Interviewer: What surface does the binder cover?

Designer: A loop carrying lysines, a threonine and a glutamate, beside a hydrophobic patch on neighbouring strands. The target is a putative WD40-like family transcription factor from Rosa chinensis, possibly just one domain of it, and the binder is an antibody Fv. All structures and binding effects here are computed, not measured, and may be mistaken.

Interviewer: The target sequence is: MKGLLSNSSSLTDGSKFITVSSDKKGLIFDGKTAEKIGELSSKDSHKGSIYALSWSPDGKQILTVSADKSAKVWDICEDGNGKVN

The starting antibody is: VH: EVQLQESGPSLVKPSQTLSLTCSVTGDSSIYYLYSWIRKFPGNKLEYMGYINFLGETYYHPSLKSRISITRDTSKNQYYLQLNSVTTEDTATYYCARSLMAYWGQGTSVTVSS VL: DIVLTQSPATLSVTPGDSVSLSCRASQSVGKYLHWYQQKSHESPRLLIKYARVLESGIPSRFSGSGSGTDFTLSINSVETEDFGMYFCQQYDDLPFTFGGGTKLEIK

Here is the predicted structure of the unmutated complex.
């Protein structure tokens, strides 16, 4: 992926992927169609660039690691959106 | 709030090309899947295809030789082209997005001599 | 193609009744099943996504259940605005397909 996307991670079964853009938004997509299905909550956004992101194996959580020296665990809700644990 | 509206001819002759436009207002994000769906007389719905934020398309296999879905992101418009139509293409045509949560009003198209 | 079979084809009820509409898939679709309502002269309206998740703005009298091949849309205490067509739609495998619909009509 080129342009606005700076990092991505796919769920191991290929059903979903998450991207992080240069404006620190985390967007969650369907793996087959690449349709946006959710996003990480902007209320809890990192204060610096996200340089690592990973899915939990069951797809219910995402780990993000940021240049702001913090890490966050996001719970993926049934509506498709992520909220900080 | 996001609105989708289909436009195009209501009557098309057999063997001609059906061309429809979906205009998106309110929230014009390209990150959604934009789909075309048609509803035949008798209330049968058929998923025709999509275009995703990467510009990649999917087409229903029965339509693949005749269908084209394109877009102009600067105009927030999505286009359906269906070539070589027959009376069996008579239907109401919809565009939709966001897991098909938002639908246009639909446009009725009759294919008749 | 995954075939979705809805039953019953028509359901006649009095306002205030509680009802269940069935959708059966020809193969497992996991939780990737959505429910739509379509009233006369209107576009489809998404009610339930991912089998069980109520769409924003949809009254809580609607609920969905099931996974795999057997799915149910439930309406607790039907209101007069609920009459119309109901479609299930699978979102698991391309081409995405719709059920034939259930017509909910006043008795």
């Amino acid at each position: 992926m080129k342009g606005l996307l700076s990092n991505s991670s796919s769920l191991t079964d290929g059903s979903k992927f998450i991207t992080v853009s240069s404006d620190k938004k985390g967007l969650i997509f369907d793996g087959k169609t690449a349709e946006k299905i959710g996003e990480l909550s902007s209320k809890d956004s990192h204060k610096g660039s996200i340089y690592a992101l990973s899915w939990s194996p069951d797809g219910k959580q995402i780990l993000t690691v940021s240049a702001d020296k913090s890490a966050k665990v996001w719970d993926i809700c049934e509506d498709g959106n992520g909220k900080v644990n | 709030e996001v609105q989708l509206q289909e436009s195009g001819p209501s009557l098309v002759k057999p063997s001609q090309t059906l061309s429809l436009t979906c205009s998106v207002t309110g929230d014009s994000s390209i990150y959604y899947l934009y789909s075309w769906i048609r509803k035949f007389p008798g209330n049968k719905l058929e998923y025709m295809g999509y275009i995703n934020f990467l510009g990649e398309t999917y087409y229903h296999p029965s339509l693949k030789s005749r269908i084209s879905i394109t877009r102009d992101t600067s105009k927030n418009q999505y286009y359906l082209q269906l070539n070589s139509v027959t009376t069996e293409d008579t239907a109401t045509y919809y565009c939709a997005r966001s897991l098909m949560a938002y639908w246009g009003q639909g446009t009725s198209v009759t294919v008749s001599s | 193609d995954i075939v979705l079979t809805q039953s019953p084809a028509t359901l006649s009820v009095t306002p205030g009744d509680s009802v269940s509409l069935s959708c059966r898939a020809s193969q497992s679709v996991g939780k990737y099943l959505h429910w739509y309502q379509q009233k006369s002269h209107e576009s489809p309206r998404l009610l339930i996504k991912y089998a069980r998740v109520l769409e924003s703005g949809i009254p809580s009298r609607f609920s969905g259940s099931g996974s795999g091949t057997d799915f149910t849309l439930s309406i607790n205490s039907v209101e007069t605005e609920d009459f119309g067509m109901y479609f299930c739609q699978q979102y698991d495998d391309l081409p995405f397909t719709f059920g034939g619909g259930t017509k909910l009509e006043i008795k």

How do they meet?

Designer: Numbering is sequential along each chain. H: marks the heavy chain, L: the light chain, and unprefixed residues are the target's. H:Tyr31 and H:Phe53 cover the patch around Phe29, while loops from both chains surround Lys32 to Lys36.

Interviewer: What is the expected outcome of H:p.Tyr50Thr relative to the start?

Designer: Binding is likely impaired. H:Tyr50, in CDR-H2, rests against Thr33, and the mutant has no reliably modelled placement. Threonine may be too short to replace the ring.

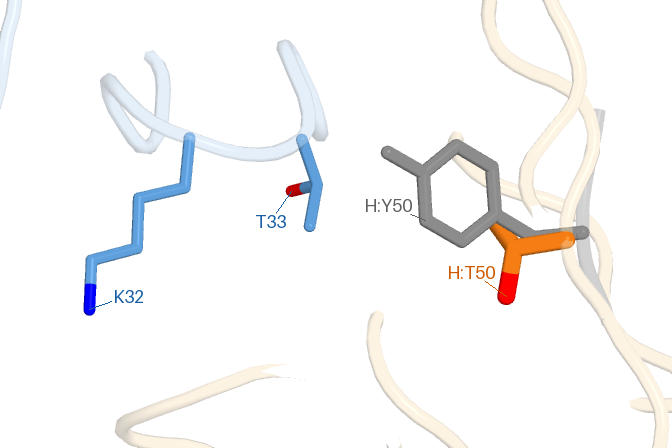
H:p.Tyr50Thr near Lys32 and Thr33, overlaid on the earlier pose, with the old side chain gray, the new orange and target residues blue. These views use one predicted model apiece and draw its polar contacts as dashes; some don't hold up in repeat predictions, and the text doesn't count them.

Interviewer: Does H:p.Leu99Asn raise, lower or preserve predicted binding?

Designer: It raises it, making this the current lead. This CDR-H3 position keeps its backbone hydrogen bond to Glu35 but stops packing against it, and H:Tyr31 loses contact with Lys36. Those losses don't explain a gain, though a polar side chain may suit the charged neighbourhood better.

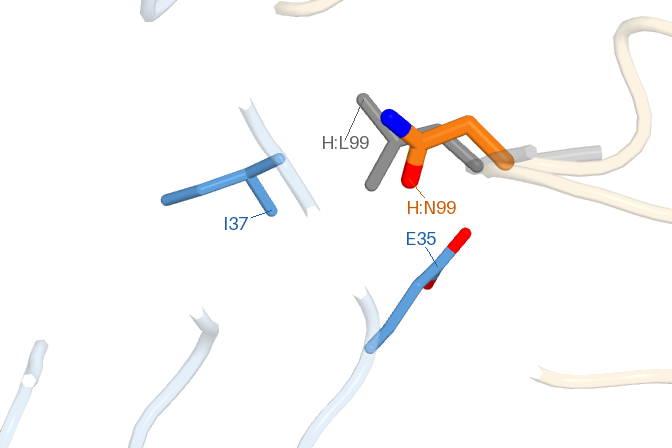
H:p.Leu99Asn with Glu35 and Ile37.

Interviewer: Is a mutant with H:p.Tyr31Leu, H:p.Ser98Tyr and H:p.Asn99Ser expected to bind more tightly than the current lead?

Designer: No, far less tightly, and its position is uncertain. It removes the ring covering Leu27 and Phe29 and changes two residues beside Glu35. Either region could be responsible.

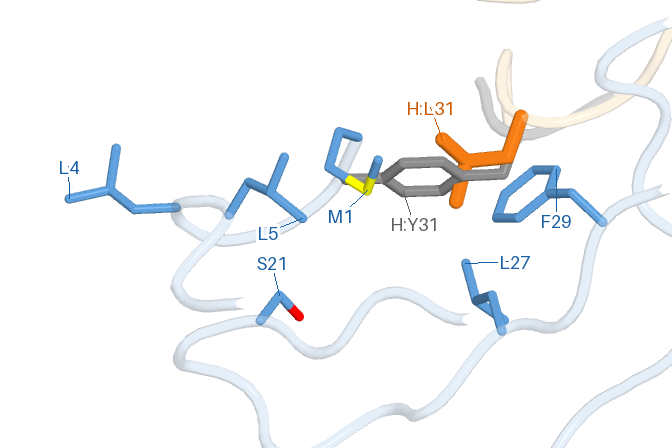
H:p.Tyr31Leu with Met1, Leu4, Leu5, Ser21, Leu27 and Phe29.

Interviewer: Do H:p.Ser29Asp, H:p.Phe53Trp and L:p.Tyr32Leu together weaken or strengthen modelled binding?

Designer: They strengthen it, and all carry forward. H:Asp29, in CDR-H1, makes a salt bridge with Lys36 where serine had no steady partner. H:Trp53 keeps Phe29 covered and adds a hydrogen bond to the Ala34 backbone, while L:Leu32 just brushes Lys32. H:Tyr31 also regains Lys36. The credit can't be assigned to one mutation.

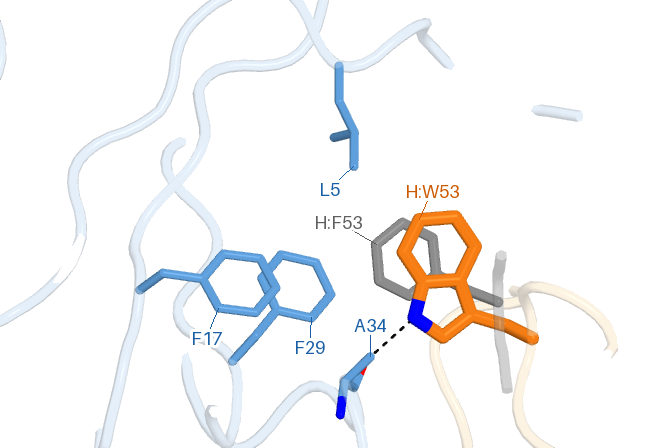
H:p.Phe53Trp with Leu5, Phe17, Phe29 and Ala34.

Interviewer: Is predicted binding lower or higher after H:p.Leu33Pro, H:p.Tyr50Asn and L:p.Tyr50Arg?

Designer: Much lower, with no dependable docking. Both heavy-chain residues lay against Thr33, H:Leu33 against Glu35 too, whereas L:Tyr50 only skimmed Ile37 and Glu78. Stripping the cover from Thr33 is a plausible cause, and proline may also distort CDR-H1.

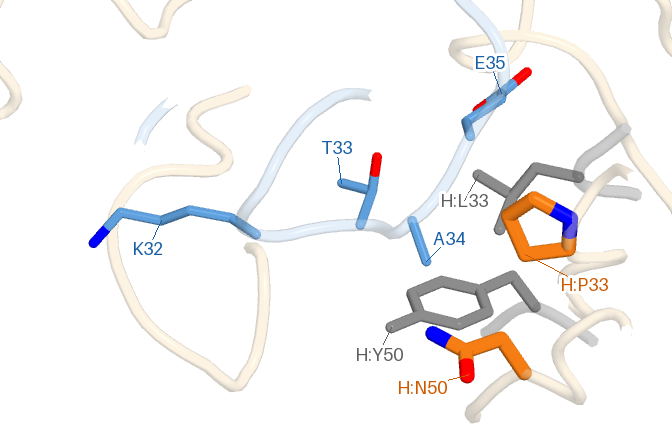
H:p.Leu33Pro and H:p.Tyr50Asn with Lys32, Thr33, Ala34 and Glu35.

Interviewer: What is expected from H:p.Ser98Asp, H:p.Asn99Leu and H:p.Met100Lys?

Designer: Binding is likely severely impaired, and the complex can't be modelled with confidence. Aspartate brings negative charge near Glu35, leucine undoes the earlier favorable mutation, and lysine charges a position with no steady target contact. Any of these might contribute.

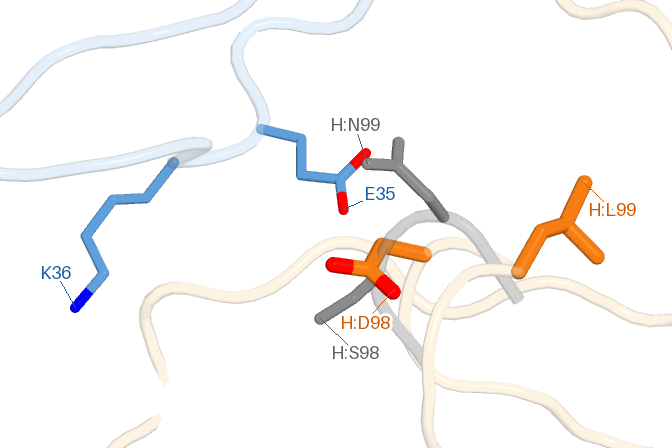
H:p.Ser98Asp and H:p.Asn99Leu near Glu35 and Lys36, overlaid on the earlier pose.

Interviewer: Do H:p.Tyr50Ile, H:p.Asn99His and L:p.Leu32Lys raise, lower or preserve predicted binding?

Designer: They lower it sharply, leaving no trustworthy arrangement. The ring against Thr33 goes again, a bulkier residue arrives beside Glu35, and L:Lys32 could repel the target's own Lys32.

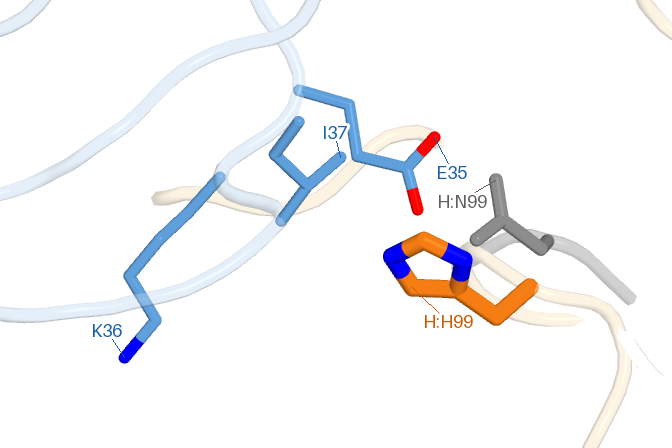
H:p.Asn99His near Glu35, Lys36 and Ile37, overlaid on the earlier pose.

Interviewer: Is the H:p.Leu33Asn mutant predicted to bind more tightly?

Designer: No, less tightly. Asparagine gains hydrogen bonds to Glu35 and the Thr33 backbone but gives up leucine's packing against Thr33. Elsewhere, backbone hydrogen bonds to Lys32 and Lys36 disappear. Polar groups must shed water to pair, so the new bonds may not repay the lost fit.

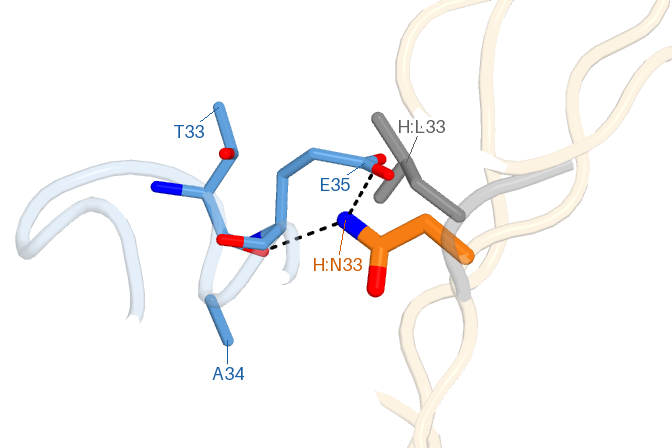
H:p.Leu33Asn with Thr33, Ala34 and Glu35.

Interviewer: Do H:p.Leu54Tyr, L:p.Tyr50Asp and L:p.Tyr91Leu weaken or strengthen expected binding?

Designer: They weaken it greatly, and the binding geometry is unresolved. H:Leu54 only grazed Ala34, but L:Tyr91, in CDR-L3, hydrogen-bonded to Glu35, which a leucine side chain cannot do. L:Asp50 may also sit badly near Glu78.

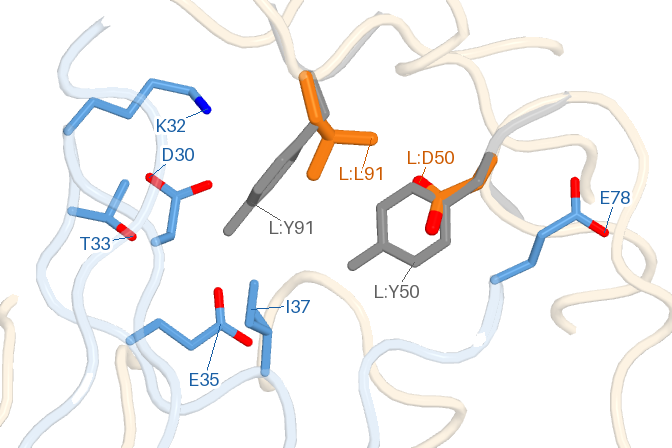
L:p.Tyr91Leu and L:p.Tyr50Asp near Asp30, Lys32, Thr33, Glu35, Ile37 and Glu78, overlaid on the earlier pose.

Interviewer: Is modelled binding lower or higher after H:p.Leu54Arg, H:p.Ala101Gly and L:p.Tyr91Lys?

Designer: Higher, so this becomes the current lead. L:Lys91 forms a salt bridge with Glu35, replacing tyrosine's hydrogen bonds to Glu35 and Lys32. H:Arg54 merely grazes Phe17 and Ala34, and H:Gly101 has no steady contact. The charge pair is the most plausible explanation, though it isn't tested alone.

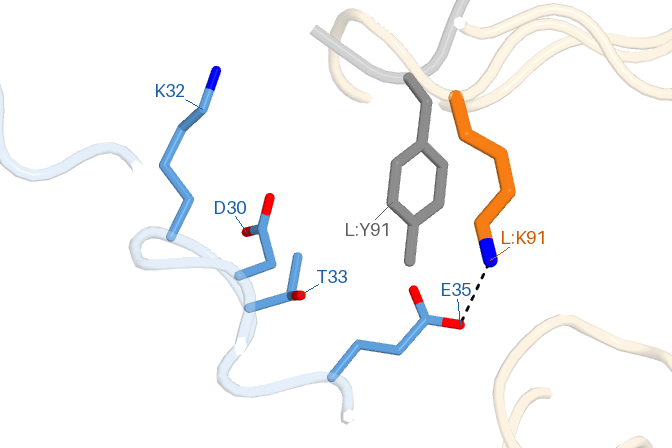
L:p.Tyr91Lys with Asp30, Lys32, Thr33 and Glu35.

Interviewer: What outcome is expected for H:p.Asp27Gly?

Designer: Binding is likely comparable, so the current lead stays. Neither residue at this CDR-H1 position engages the target steadily. H:Ile30 loses its contact with Met1, apparently at little cost.

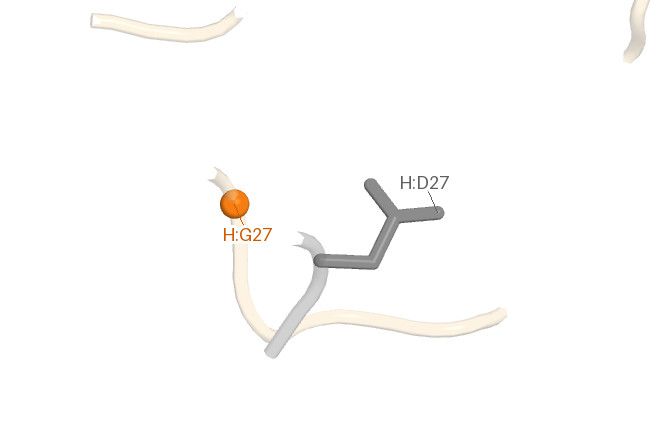
H:p.Asp27Gly, with no target residue close enough to draw.

Interviewer: Do H:p.Asp27Val, H:p.Ser28Leu and H:p.Leu33Gln raise, lower or preserve predicted binding?

Designer: They lower it considerably. The first two positions have little contact to lose, although Met1 slips away from H:Ser28's position and from H:Ile30. H:Gln33 still lies against Glu35 but no longer against Thr33. That echoes the asparagine result and makes it my main suspect.

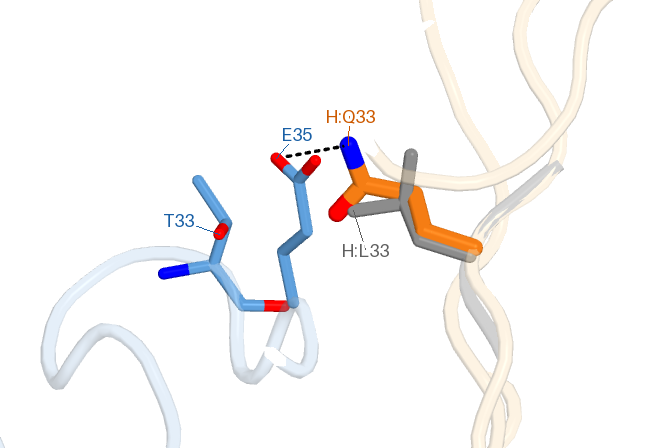
H:p.Leu33Gln with Thr33 and Glu35.

Interviewer: Is a mutant with H:p.Asp29Arg, H:p.Arg54Gln and L:p.Val53Ser expected to bind more tightly?

Designer: No, much less tightly, with no convincing placement. H:Asp29 only brushes Lys36 in the current lead, but arginine there could repel it. Serine shrinks the CDR-L2 side chain resting on Glu78 and Asp79, while H:Arg54 had only marginal contacts.

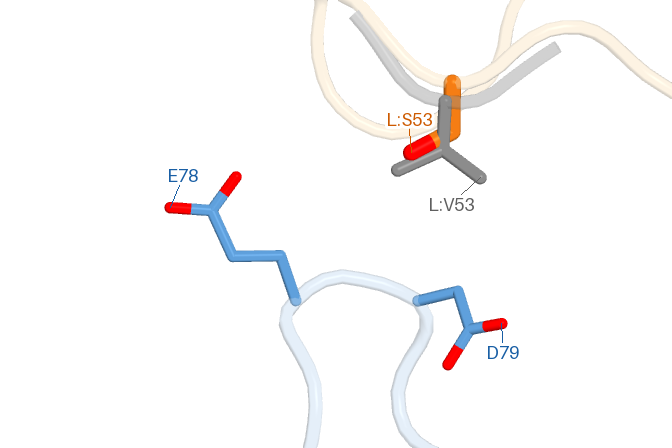
L:p.Val53Ser with Glu78 and Asp79.

Interviewer: Do H:p.Ser28Asn, H:p.Tyr31Phe and H:p.Tyr50Leu weaken or strengthen modelled binding?

Designer: They weaken it substantially. H:Phe31 still covers Leu5, Leu27 and Phe29 but loses tyrosine's hydrogen bond to the Gly3 backbone, and H:Asn28 has no steady partner. H:Leu50 hardly reaches Thr33, and H:Leu33 loses it too, although L:Phe96 gains contact there. A looser hold on Thr33 would fit the other H:Tyr50 replacements.

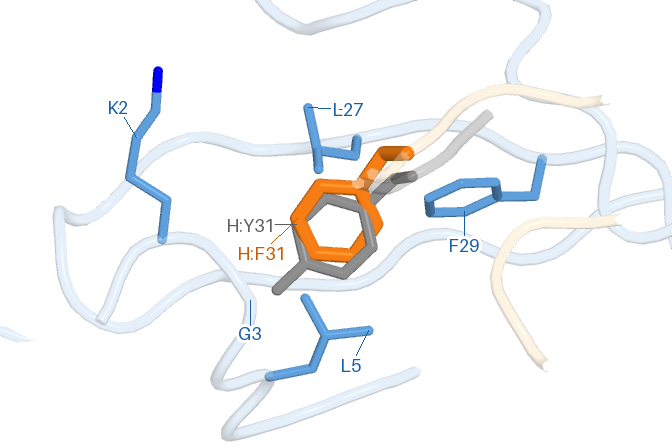
H:p.Tyr31Phe with Lys2, Gly3, Leu5, Leu27 and Phe29.

Interviewer: Is predicted binding lower or higher after H:p.Tyr32Gln?

Designer: Higher, and the mutation is kept. In the preceding lead this CDR-H1 tyrosine has no steady contact, and glutamine only lightly meets Lys36. H:Ser98 now settles against Glu35, but H:Asp29 approaches the like-charged Glu39 and H:Ile30 leaves Met1. The contacts don't clearly explain the gain, which may be indirect.

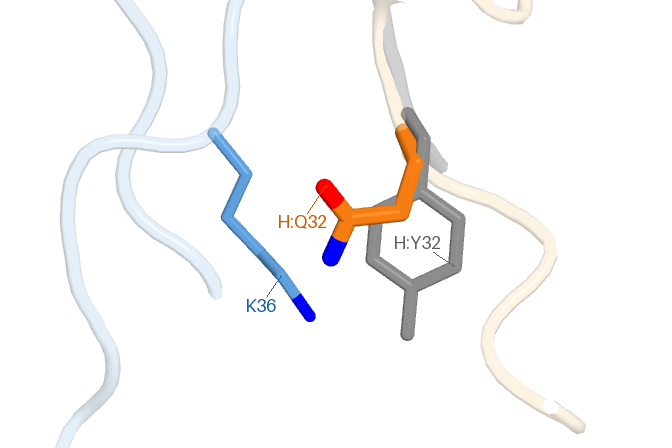
H:p.Tyr32Gln with Lys36.

Interviewer: What is expected from L:p.Asp93Glu?

Designer: Binding is likely comparable, and the current lead stands. Aspartate in CDR-L3 forms a salt bridge with Lys32, while the longer glutamate finds no steady partner. That bridge seems to contribute little, perhaps because water competes for both charges.

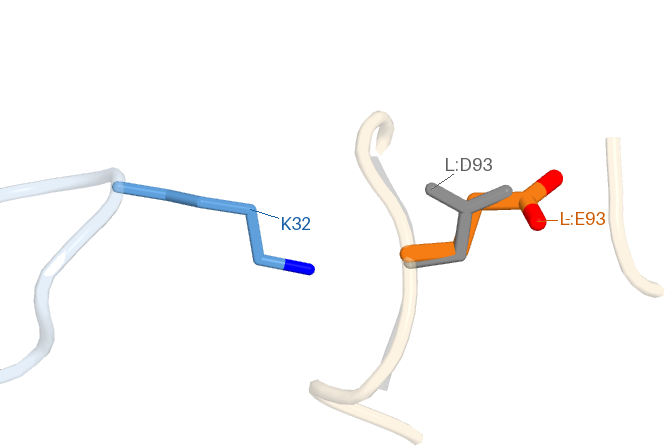
L:p.Asp93Glu with Lys32.

Interviewer: Does H:p.Trp53Phe raise, lower or preserve predicted binding?

Designer: It preserves it, so tryptophan stays. Phenylalanine still covers Phe29 and Ala34, though it loses Leu5 and the hydrogen bond to Ala34. H:Asp29 also moves clear of Glu39. Either ring appears adequate, which cautions against crediting tryptophan for the earlier gain.

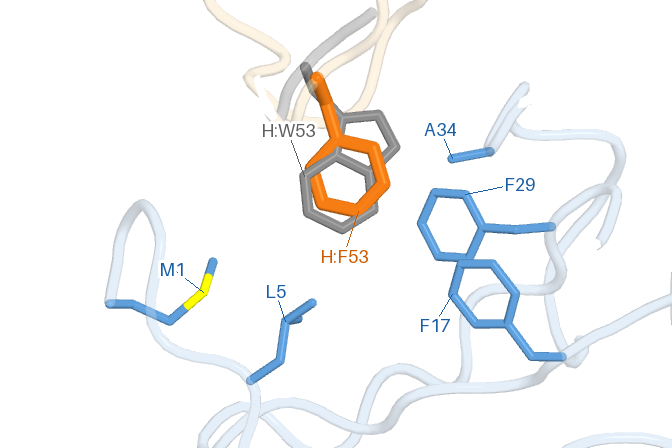
H:p.Trp53Phe with Met1, Leu5, Phe17, Phe29 and Ala34.

Interviewer: Is a mutant with H:p.Asp29Gly, H:p.Ser98Arg and L:p.Phe96Leu expected to bind more tightly?

Designer: No, less tightly. Glycine removes the salt bridge to Lys36 along with the unfavorable approach to Glu39. Arginine only skims Glu35, where serine fitted snugly, and forms no salt bridge despite its charge. L:Leu96 loses a faint contact with Thr33. The individual costs can't be separated.

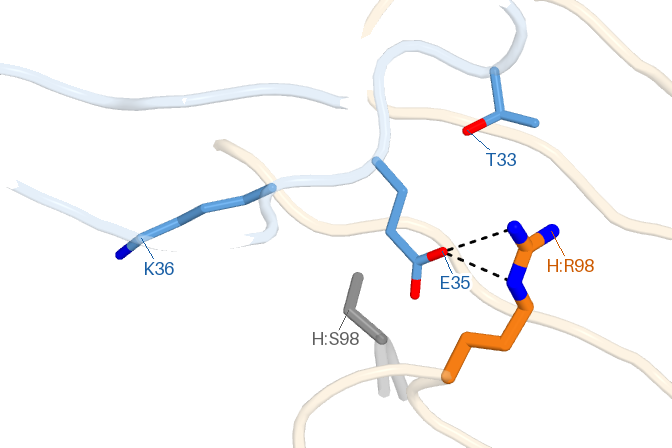
H:p.Ser98Arg with Thr33, Glu35 and Lys36.

Interviewer: Which design comes out best overall?

Designer: The one completed by H:p.Tyr32Gln, which also carries H:p.Ser29Asp, H:p.Phe53Trp, H:p.Leu54Arg, H:p.Leu99Asn, H:p.Ala101Gly, L:p.Tyr32Leu and L:p.Tyr91Lys. It is predicted to bind far better than the start, with a confidently modelled interface.

Its sequence is: VH: EVQLQESGPSLVKPSQTLSLTCSVTGDSDIYQLYSWIRKFPGNKLEYMGYINWRGETYYHPSLKSRISITRDTSKNQYYLQLNSVTTEDTATYYCARSNMGYWGQGTSVTVSS VL: DIVLTQSPATLSVTPGDSVSLSCRASQSVGKLLHWYQQKSHESPRLLIKYARVLESGIPSRFSGSGSGTDFTLSINSVETEDFGMYFCQQKDDLPFTFGGGTKLEIK

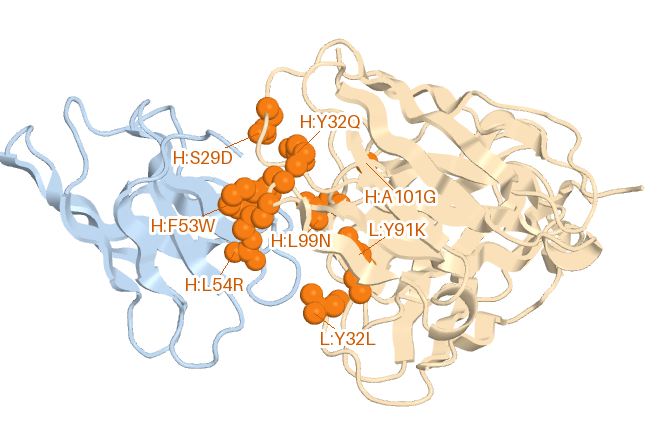
The whole final complex, with the target pale blue, the binder pale orange and side chains that differ from the start as orange spheres.

Interviewer: So what does this target want from a binder?

Designer: The predictions favor a close, largely hydrophobic fit around Thr33, supplied by H:Leu33 and H:Tyr50, with H:Asn52 hydrogen-bonding to its backbone. They favor aromatic cover for the patch around Phe29, from H:Tyr31 and either tryptophan or phenylalanine at H:53.

Around Glu35, they favor the positive charge of L:Lys91 and the small polar side chains of H:Ser98 and H:Asn99. Further out, H:Asp29 pairs with Lys36, L:Lys31 and L:Arg52 pair with Glu78, and L:Val53 rests on Glu78 and Asp79, though none of these is tested alone. Glycine at H:27 and glutamate at L:93 are tolerated.

The clearest things to avoid are a polar replacement for H:Leu33 and loss of the H:Tyr50 ring. Bulky residues at H:98 and like charges facing the target's charged residues also look unfavorable, although that evidence comes from combined mutations. An extra hydrogen bond is no guarantee of better predicted binding when it costs the fit around Thr33.